A binder for the circadian clock KaiB family protein of Aquisalimonas lutea faced a problem of mixed chemistry. The site ran across helices, strands and loops, with oily side chains lying among polar and charged ones. Covering nonpolar surface is generally favorable, but every polar group that gives up its water needs a new partner in return. All the structures and binding outcomes I describe here were computed, and none was measured.

The target had this sequence: MSQVQSANTTLTLFVTGRAPRSERARAHLHAILREIGRDVESVREIDLLQQPLLTIEYGIFATPALLREDTADSRTILYGDLSDNASLRRFLLESDQ

The starting design, a minibinder of 63 residues, had this one: ETVTVRVEREDGRLYIYDPDGDVIFVLDSDSVRIAPLDDDNTYEFEVDEEEYEFFARIFRRLR

The predicted pose of the binder on its target:
Amino acid sequence: MSQVQSANTTLTLFVTGRAPRSERARAHLHAILREIGRDVESVREIDLLQQPLLTIEYGIFATPALLREDTADSRTILYGDLSDNASLRRFLLESDQ
Amino acid sequence: ETVTVRVEREDGRLYIYDPDGDVIFVLDSDSVRIAPLDDDNTYEFEVDEEEYEFFARIFRRLR
């Protein structure tokens, strides 16, 4: 029976405007998603310079940050520019079980 | 230029510390989990110094 977590998984990348680390995180995320065959168009991107109150709502205290929601009660976040491929792959593959 | 931010989880709260060891923000709940963790209670990461100062200003206003 195939897993449906990738169809129900929500990925949100939080960035801060013009930050080079945020741009690198986006590039690394999209590259890894393509490599493992997942839908890059399902990734939401939120710029916290434009919506600073979301920092408090989600508890985001640094960018870039990748939020993963597998189910209603499964929220996990990975901070950093996502340049550590092994950590990013592990983070994404956890959601696929 | 980067600075190191430390996060501690205690009693269902996340305590965010600045590089000098002072608490800049406290989150009330387990609404977001941080991964990867070496344990559930402590995590450190680097942030851009300019972005850190931006977030610190926001958190200071909301405390």

Each candidate was made from the best design so far, which I will call the parent sequence, and was compared with it. Substitutions always refer to the binder. The starting design could not be placed reliably on the target, so it offered no contacts to reason from.

The first candidate combined L27F in the third strand, R33M in the fourth and I58K in the helix. Presumably, going by the prediction, it bound more weakly than the parent sequence. It enlarged a nonpolar side chain, removed a positive charge from a strand and added one to the helix. Neither design had a dependable position on the target, so contacts could not explain the loss.

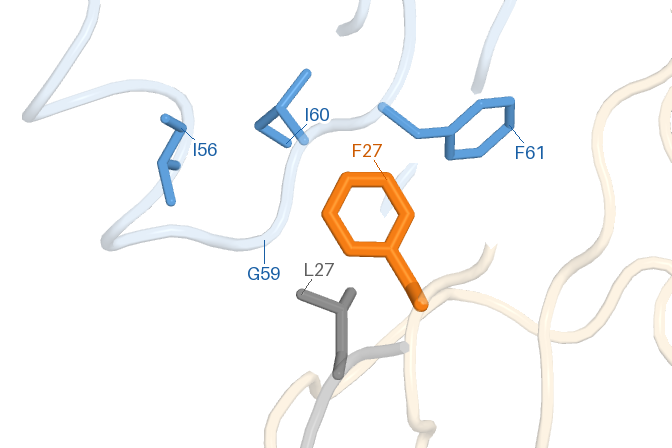
L27F is shown near target I56, G59, I60 and F61, with the old side chain in gray, the new one in orange and target residues in blue. The close-ups each come from a single predicted structure, whose polar contacts are dashed; some don't hold up in repeat predictions, and the text doesn't count them.

Next came E51L and F55Y, both in the helix, and this candidate was predicted to bind less tightly than the parent sequence. An acid became a hydrocarbon, and an aromatic ring gained a hydroxyl. The binder's placement remained uncertain, and I cannot assign the loss to either change.

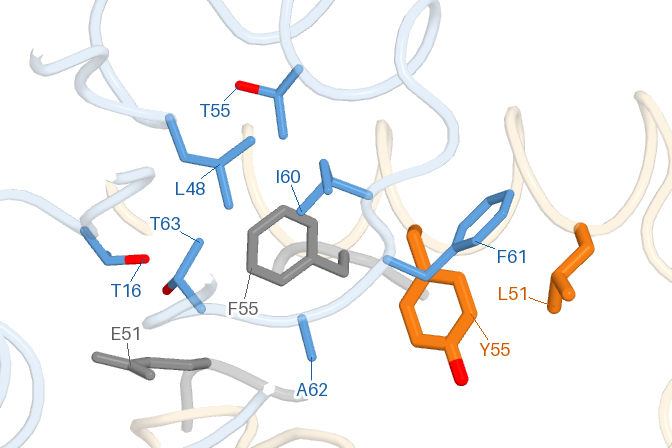
F55Y and E51L are shown with target T16, L48, T55 and I60 through T63.

R33T and I34V in the fourth strand were then joined by F55W in the helix. Seemingly, the modelled affinity was lower than that of the parent sequence. The strand side chains became smaller while the helix ring grew, but no trustworthy complex emerged to show which mattered.

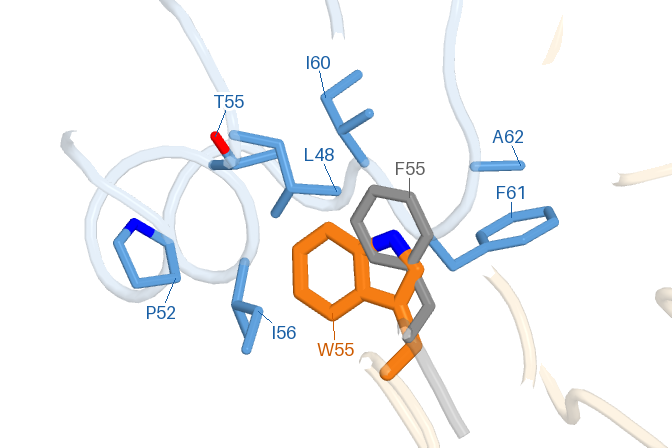
F55W is shown among target L48, P52, T55, I56 and F61.

Another candidate carried R33N in the fourth strand with E51H and F54M in the helix, and weaker binding than the parent's was expected of it. Opposite charges gave way to largely neutral polar groups, and a ring to a flexible chain. Again, the geometry was too uncertain to interpret.

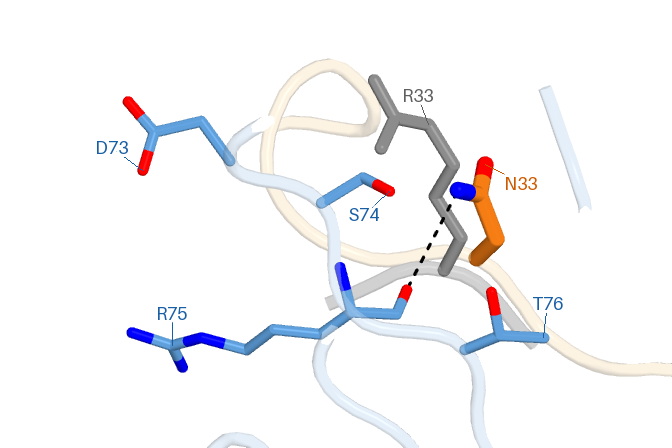
R33N is shown beside target D73, S74, R75 and T76.

R33K in the fourth strand was paired with F55L in the helix, and this candidate was computed to bind about as tightly as the parent sequence. Lysine preserved the positive charge and leucine the nonpolar character, which may explain the tolerance, although no reliable contacts supported that reading. The starting design remained the parent.

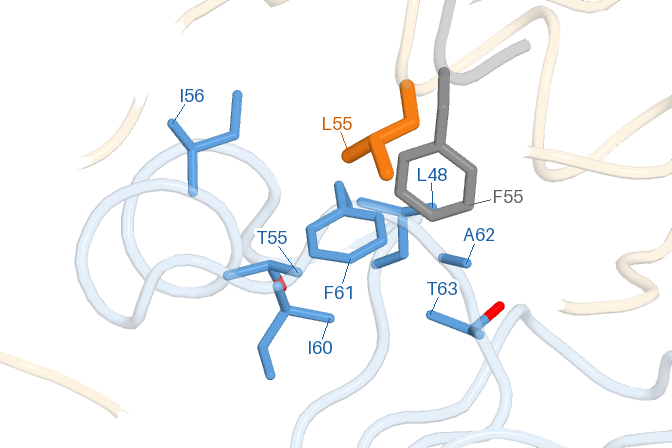
F55L is shown with target L48, T55, I56 and I60 through T63.

F45Y, in the fifth strand, was tried alone, and its predicted affinity seemed much the same as the parent's. Here, however, there were contacts to inspect. The tyrosine lay against target A62 and Y79 and formed a hydrogen bond to the backbone of target G80. A plausible hydrogen bond was evidently no guarantee of a gain, and the substitution was not carried forward.

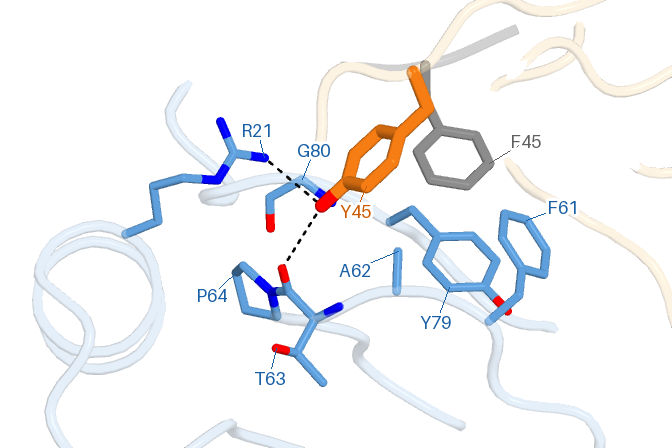
F45Y is shown with target F61, A62, Y79 and G80.

I16L in the second strand came with I34E in the fourth and E46D in the fifth. On the prediction, this candidate presumably bound more weakly than the parent sequence. I34E was the sharpest chemical change, and burying a carboxylate is costly, but without a settled complex that explanation stayed a guess.

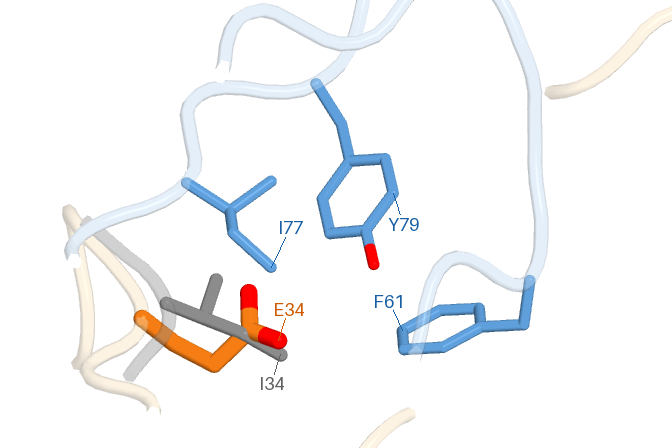
I34E is shown near target F61, I77 and Y79.

V5I in the first strand was then combined with I34V and A35V in the fourth. This candidate was predicted to bind more tightly than the parent sequence. Where the parent had no definite placement, binder V34 now rested on target Y79, while binder V35 touched target L78 and formed a backbone hydrogen bond with the backbone of target I77. Binder I5 made no lasting contact with the target.

Valine branches close to the backbone and favors extended strands, so A35V may have helped the fourth strand pair with the target's own. No substitution was isolated, however, and all three passed into the new parent sequence.

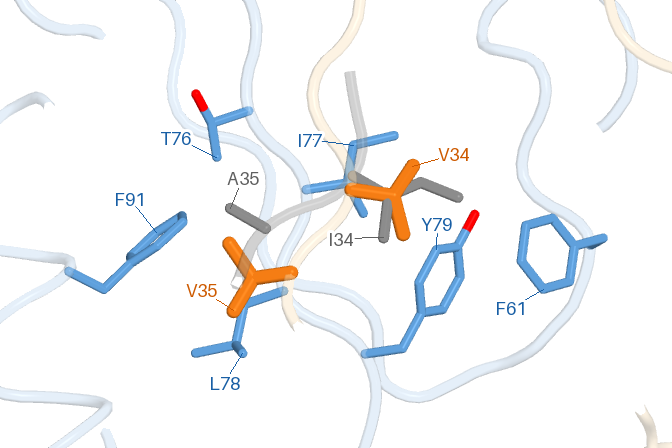
A35V and I34V are shown with target F61 and T76 through Y79.

I16S in the second strand was paired with V32F in a loop, and the modelled affinity appeared far lower than the new parent's. Binder I16 had leaned on target F61, and binder V32 on target R75 and I77. Afterward, the binder could no longer be placed with confidence. Serine may have removed useful nonpolar surface, phenylalanine may have crowded the target strand, or both.

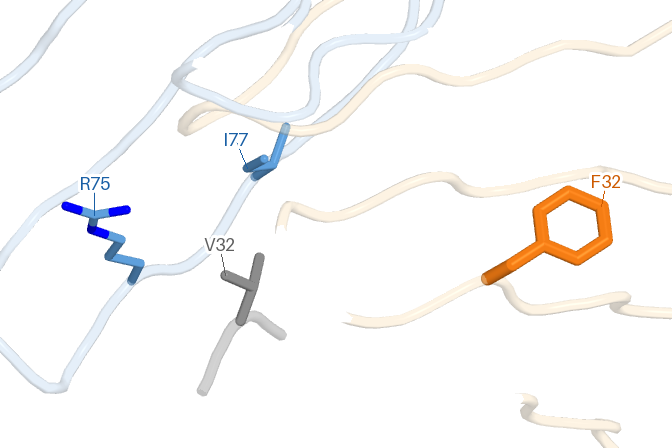
V32F is shown beside target R75 and I77, with the variant laid onto the earlier design's pose.

The next candidate carried V35A in the fourth strand and F59V in the helix, and it was expected to show weaker binding than the parent sequence. In the parent, binder V35 had met target I77 and L78, and binder F59 had touched target F61. With both trimmed, the placement became uncertain. Alanine can still make backbone hydrogen bonds, so lost packing or a poorer strand preference seemed the likelier cause.

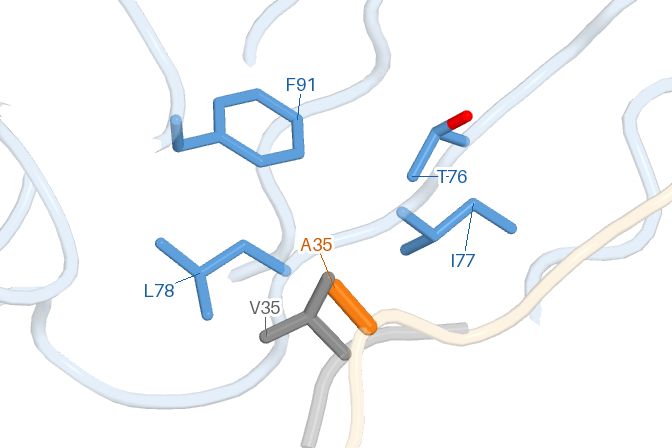
V35A is shown with target T76, I77, L78 and F91.

I24L and D28P in the third strand were tried together with F45Y in the fifth. The prediction here was tighter binding than the parent's. Binder positions 24 and 28 had no persistent target contact before or after. The ring at position 45 stayed against target F61 and exchanged target A62 for Y79, giving it more aromatic surroundings.

Recall that F45Y alone had made little difference in the starting design. It may have become useful once the fourth strand was seated, or the other substitutions may have helped through the binder's own fold. All three were carried forward.

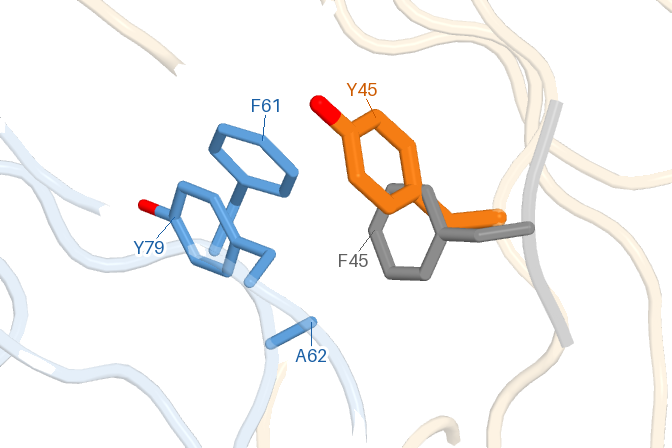
F45Y is shown with target F61, A62 and Y79.

F54A, F55Y and F59Q then changed the helix together, and the computed affinity seemed far lower than that of the parent sequence. Binder F54 had covered target L48, L49 and P52. Binder F55 had nestled among target L48, T55 and I60 through T63, and binder F59 had lain against target T55, I56 and F61. The candidate had no reliable placement. I infer that this largely nonpolar surface was poorly served by smaller or more polar side chains, though their separate effects were unknown.

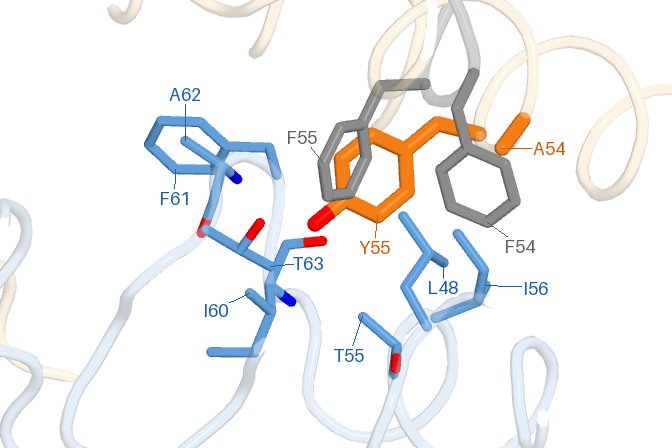
F55Y and F54A are shown with target L48, T55, I56 and I60 through T63.

T2D in the first strand, R33L in the fourth and E51I in the helix gave a candidate expected to bind far more weakly than the parent sequence. Binder T2 had only grazed target R21. Binder R33 had paired its backbone with target R75 and I77, touched target T76 and formed a salt bridge with target E94, despite the like charge of target R68 nearby. Binder E51 had contacted target T16 and T63, with a hydrogen bond to the latter.

No dependable complex survived these changes. Leucine could not replace the salt bridge, and a branched isoleucine may have fitted poorly in the helix, but either explanation was an inference.

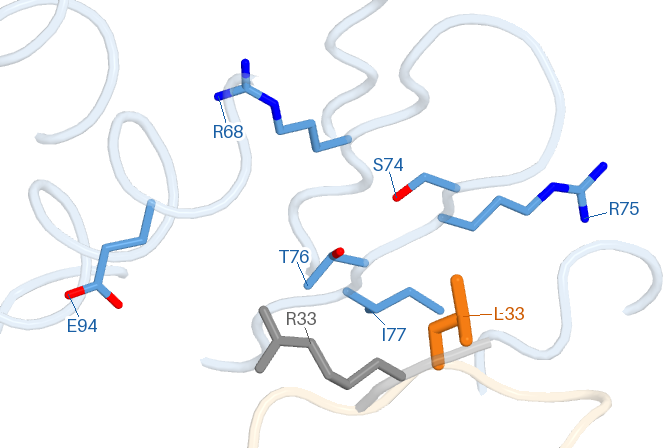
R33L is shown with target R68, R75, T76, I77 and E94.

E51A, in the helix, was tried by itself and was predicted to bind far more tightly than the parent sequence. Alanine kept the contact with target T16 and gave up target T63, hydrogen bond included. Nearby, binder D48 gained contact with target A19 and a hydrogen bond to the backbone of target R21.

Why might losing a hydrogen bond help? The glutamate may have cost more in crowding and lost water than the bond repaid, while alanine suited the helix and perhaps let its neighbors approach. Leucine, histidine and isoleucine at this position had all appeared in losing candidates, which fitted a preference for small size, although each came with other substitutions. E51A joined the parent sequence.

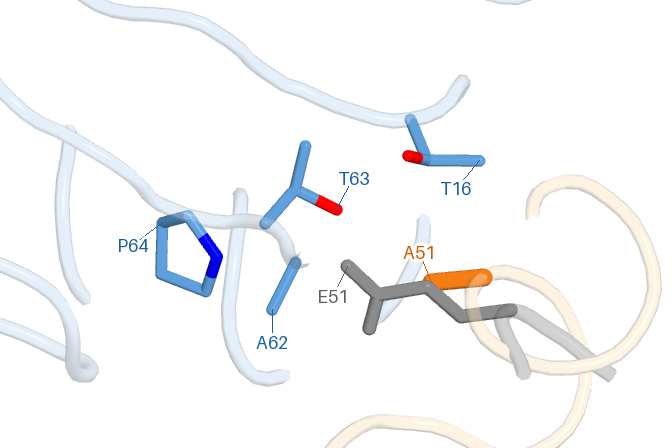
E51A is shown with target T16, A62, T63 and P64.

L14I in the second strand was paired with I58V in the helix, and the modelled affinity appeared higher than the parent's. Binder L14 had just brushed target F61, whereas isoleucine sat against it. Binder V58 maintained the contact with target I56 using a smaller side chain. A better fit around the target ring was a plausible explanation, though the pair was never separated. Both substitutions were kept.

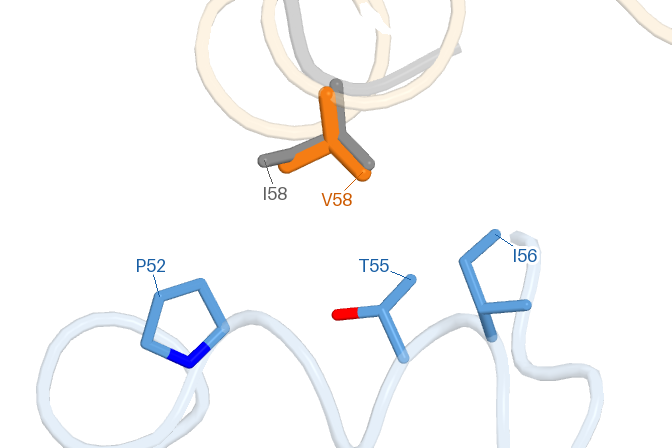
I58V is shown with target P52, T55 and I56.

F25R in the third strand came with S31M in a loop, and far weaker binding than the parent's was expected. Binder F25 had rested on target I56, which the arginine scarcely reached. Binder position 31 went from glancing contact with target D73 and R75 to equally faint contact with target G59 and R75. The whole binder shifted, and its I14, L27 and E50 lost their contacts with target F61, G59 and A19, respectively. A charge beside nonpolar target I56 may have unsettled the interface, although the methionine could also have contributed. The parent sequence was retained.

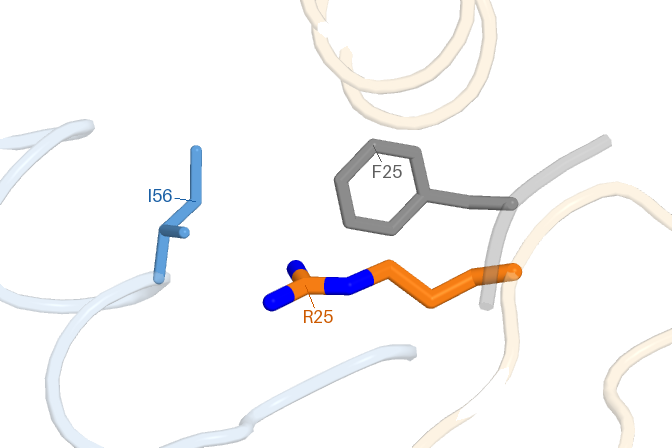
F25R is shown beside target I56.

The best design overall carried V5I, L14I, I24L, D28P, I34V, A35V, F45Y, E51A and I58V. It had a confidently modelled interface and was predicted to bind far better than the starting design.

Its sequence was: ETVTIRVEREDGRIYIYDPDGDVLFVLPSDSVRVVPLDDDNTYEYEVDEEAYEFFARVFRRLR

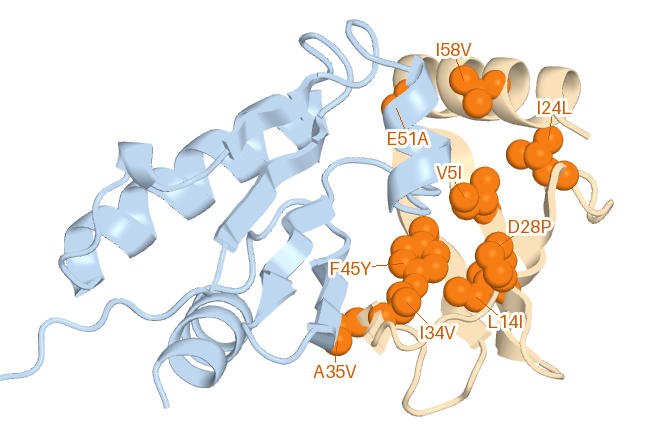
The whole final complex is shown with the target in pale blue, the binder in pale orange and side chains that differ from the start as orange spheres.

So what did this target want from a binder? The predictions favored a strand paired backbone to backbone with target R75, I77 and Y79, with compact valines at binder positions 32, 34 and 35 and an arginine at 33 reaching target E94. They favored nonpolar cover for target F61, supplied by binder V7, I14, I16, L27, V34 and the rings of Y45 and F59. Binder F54 and F55 covered the region around target L48, while binder F25, V58, F59 and L62 gathered around target I56. The clearest single lesson was a small alanine at binder position 51, facing target T16, with the acidic binder residues E46 and D48 engaging target R21 nearby.

The things to avoid were less certain, because they came from combined substitutions. The predictions went against candidates that put polar or charged side chains at binder positions 16, 25 or 34, added bulk at 32 or removed the positive charge at 33. They also went against those that shrank 35, 54 or 59, or placed tyrosine or tryptophan at 55.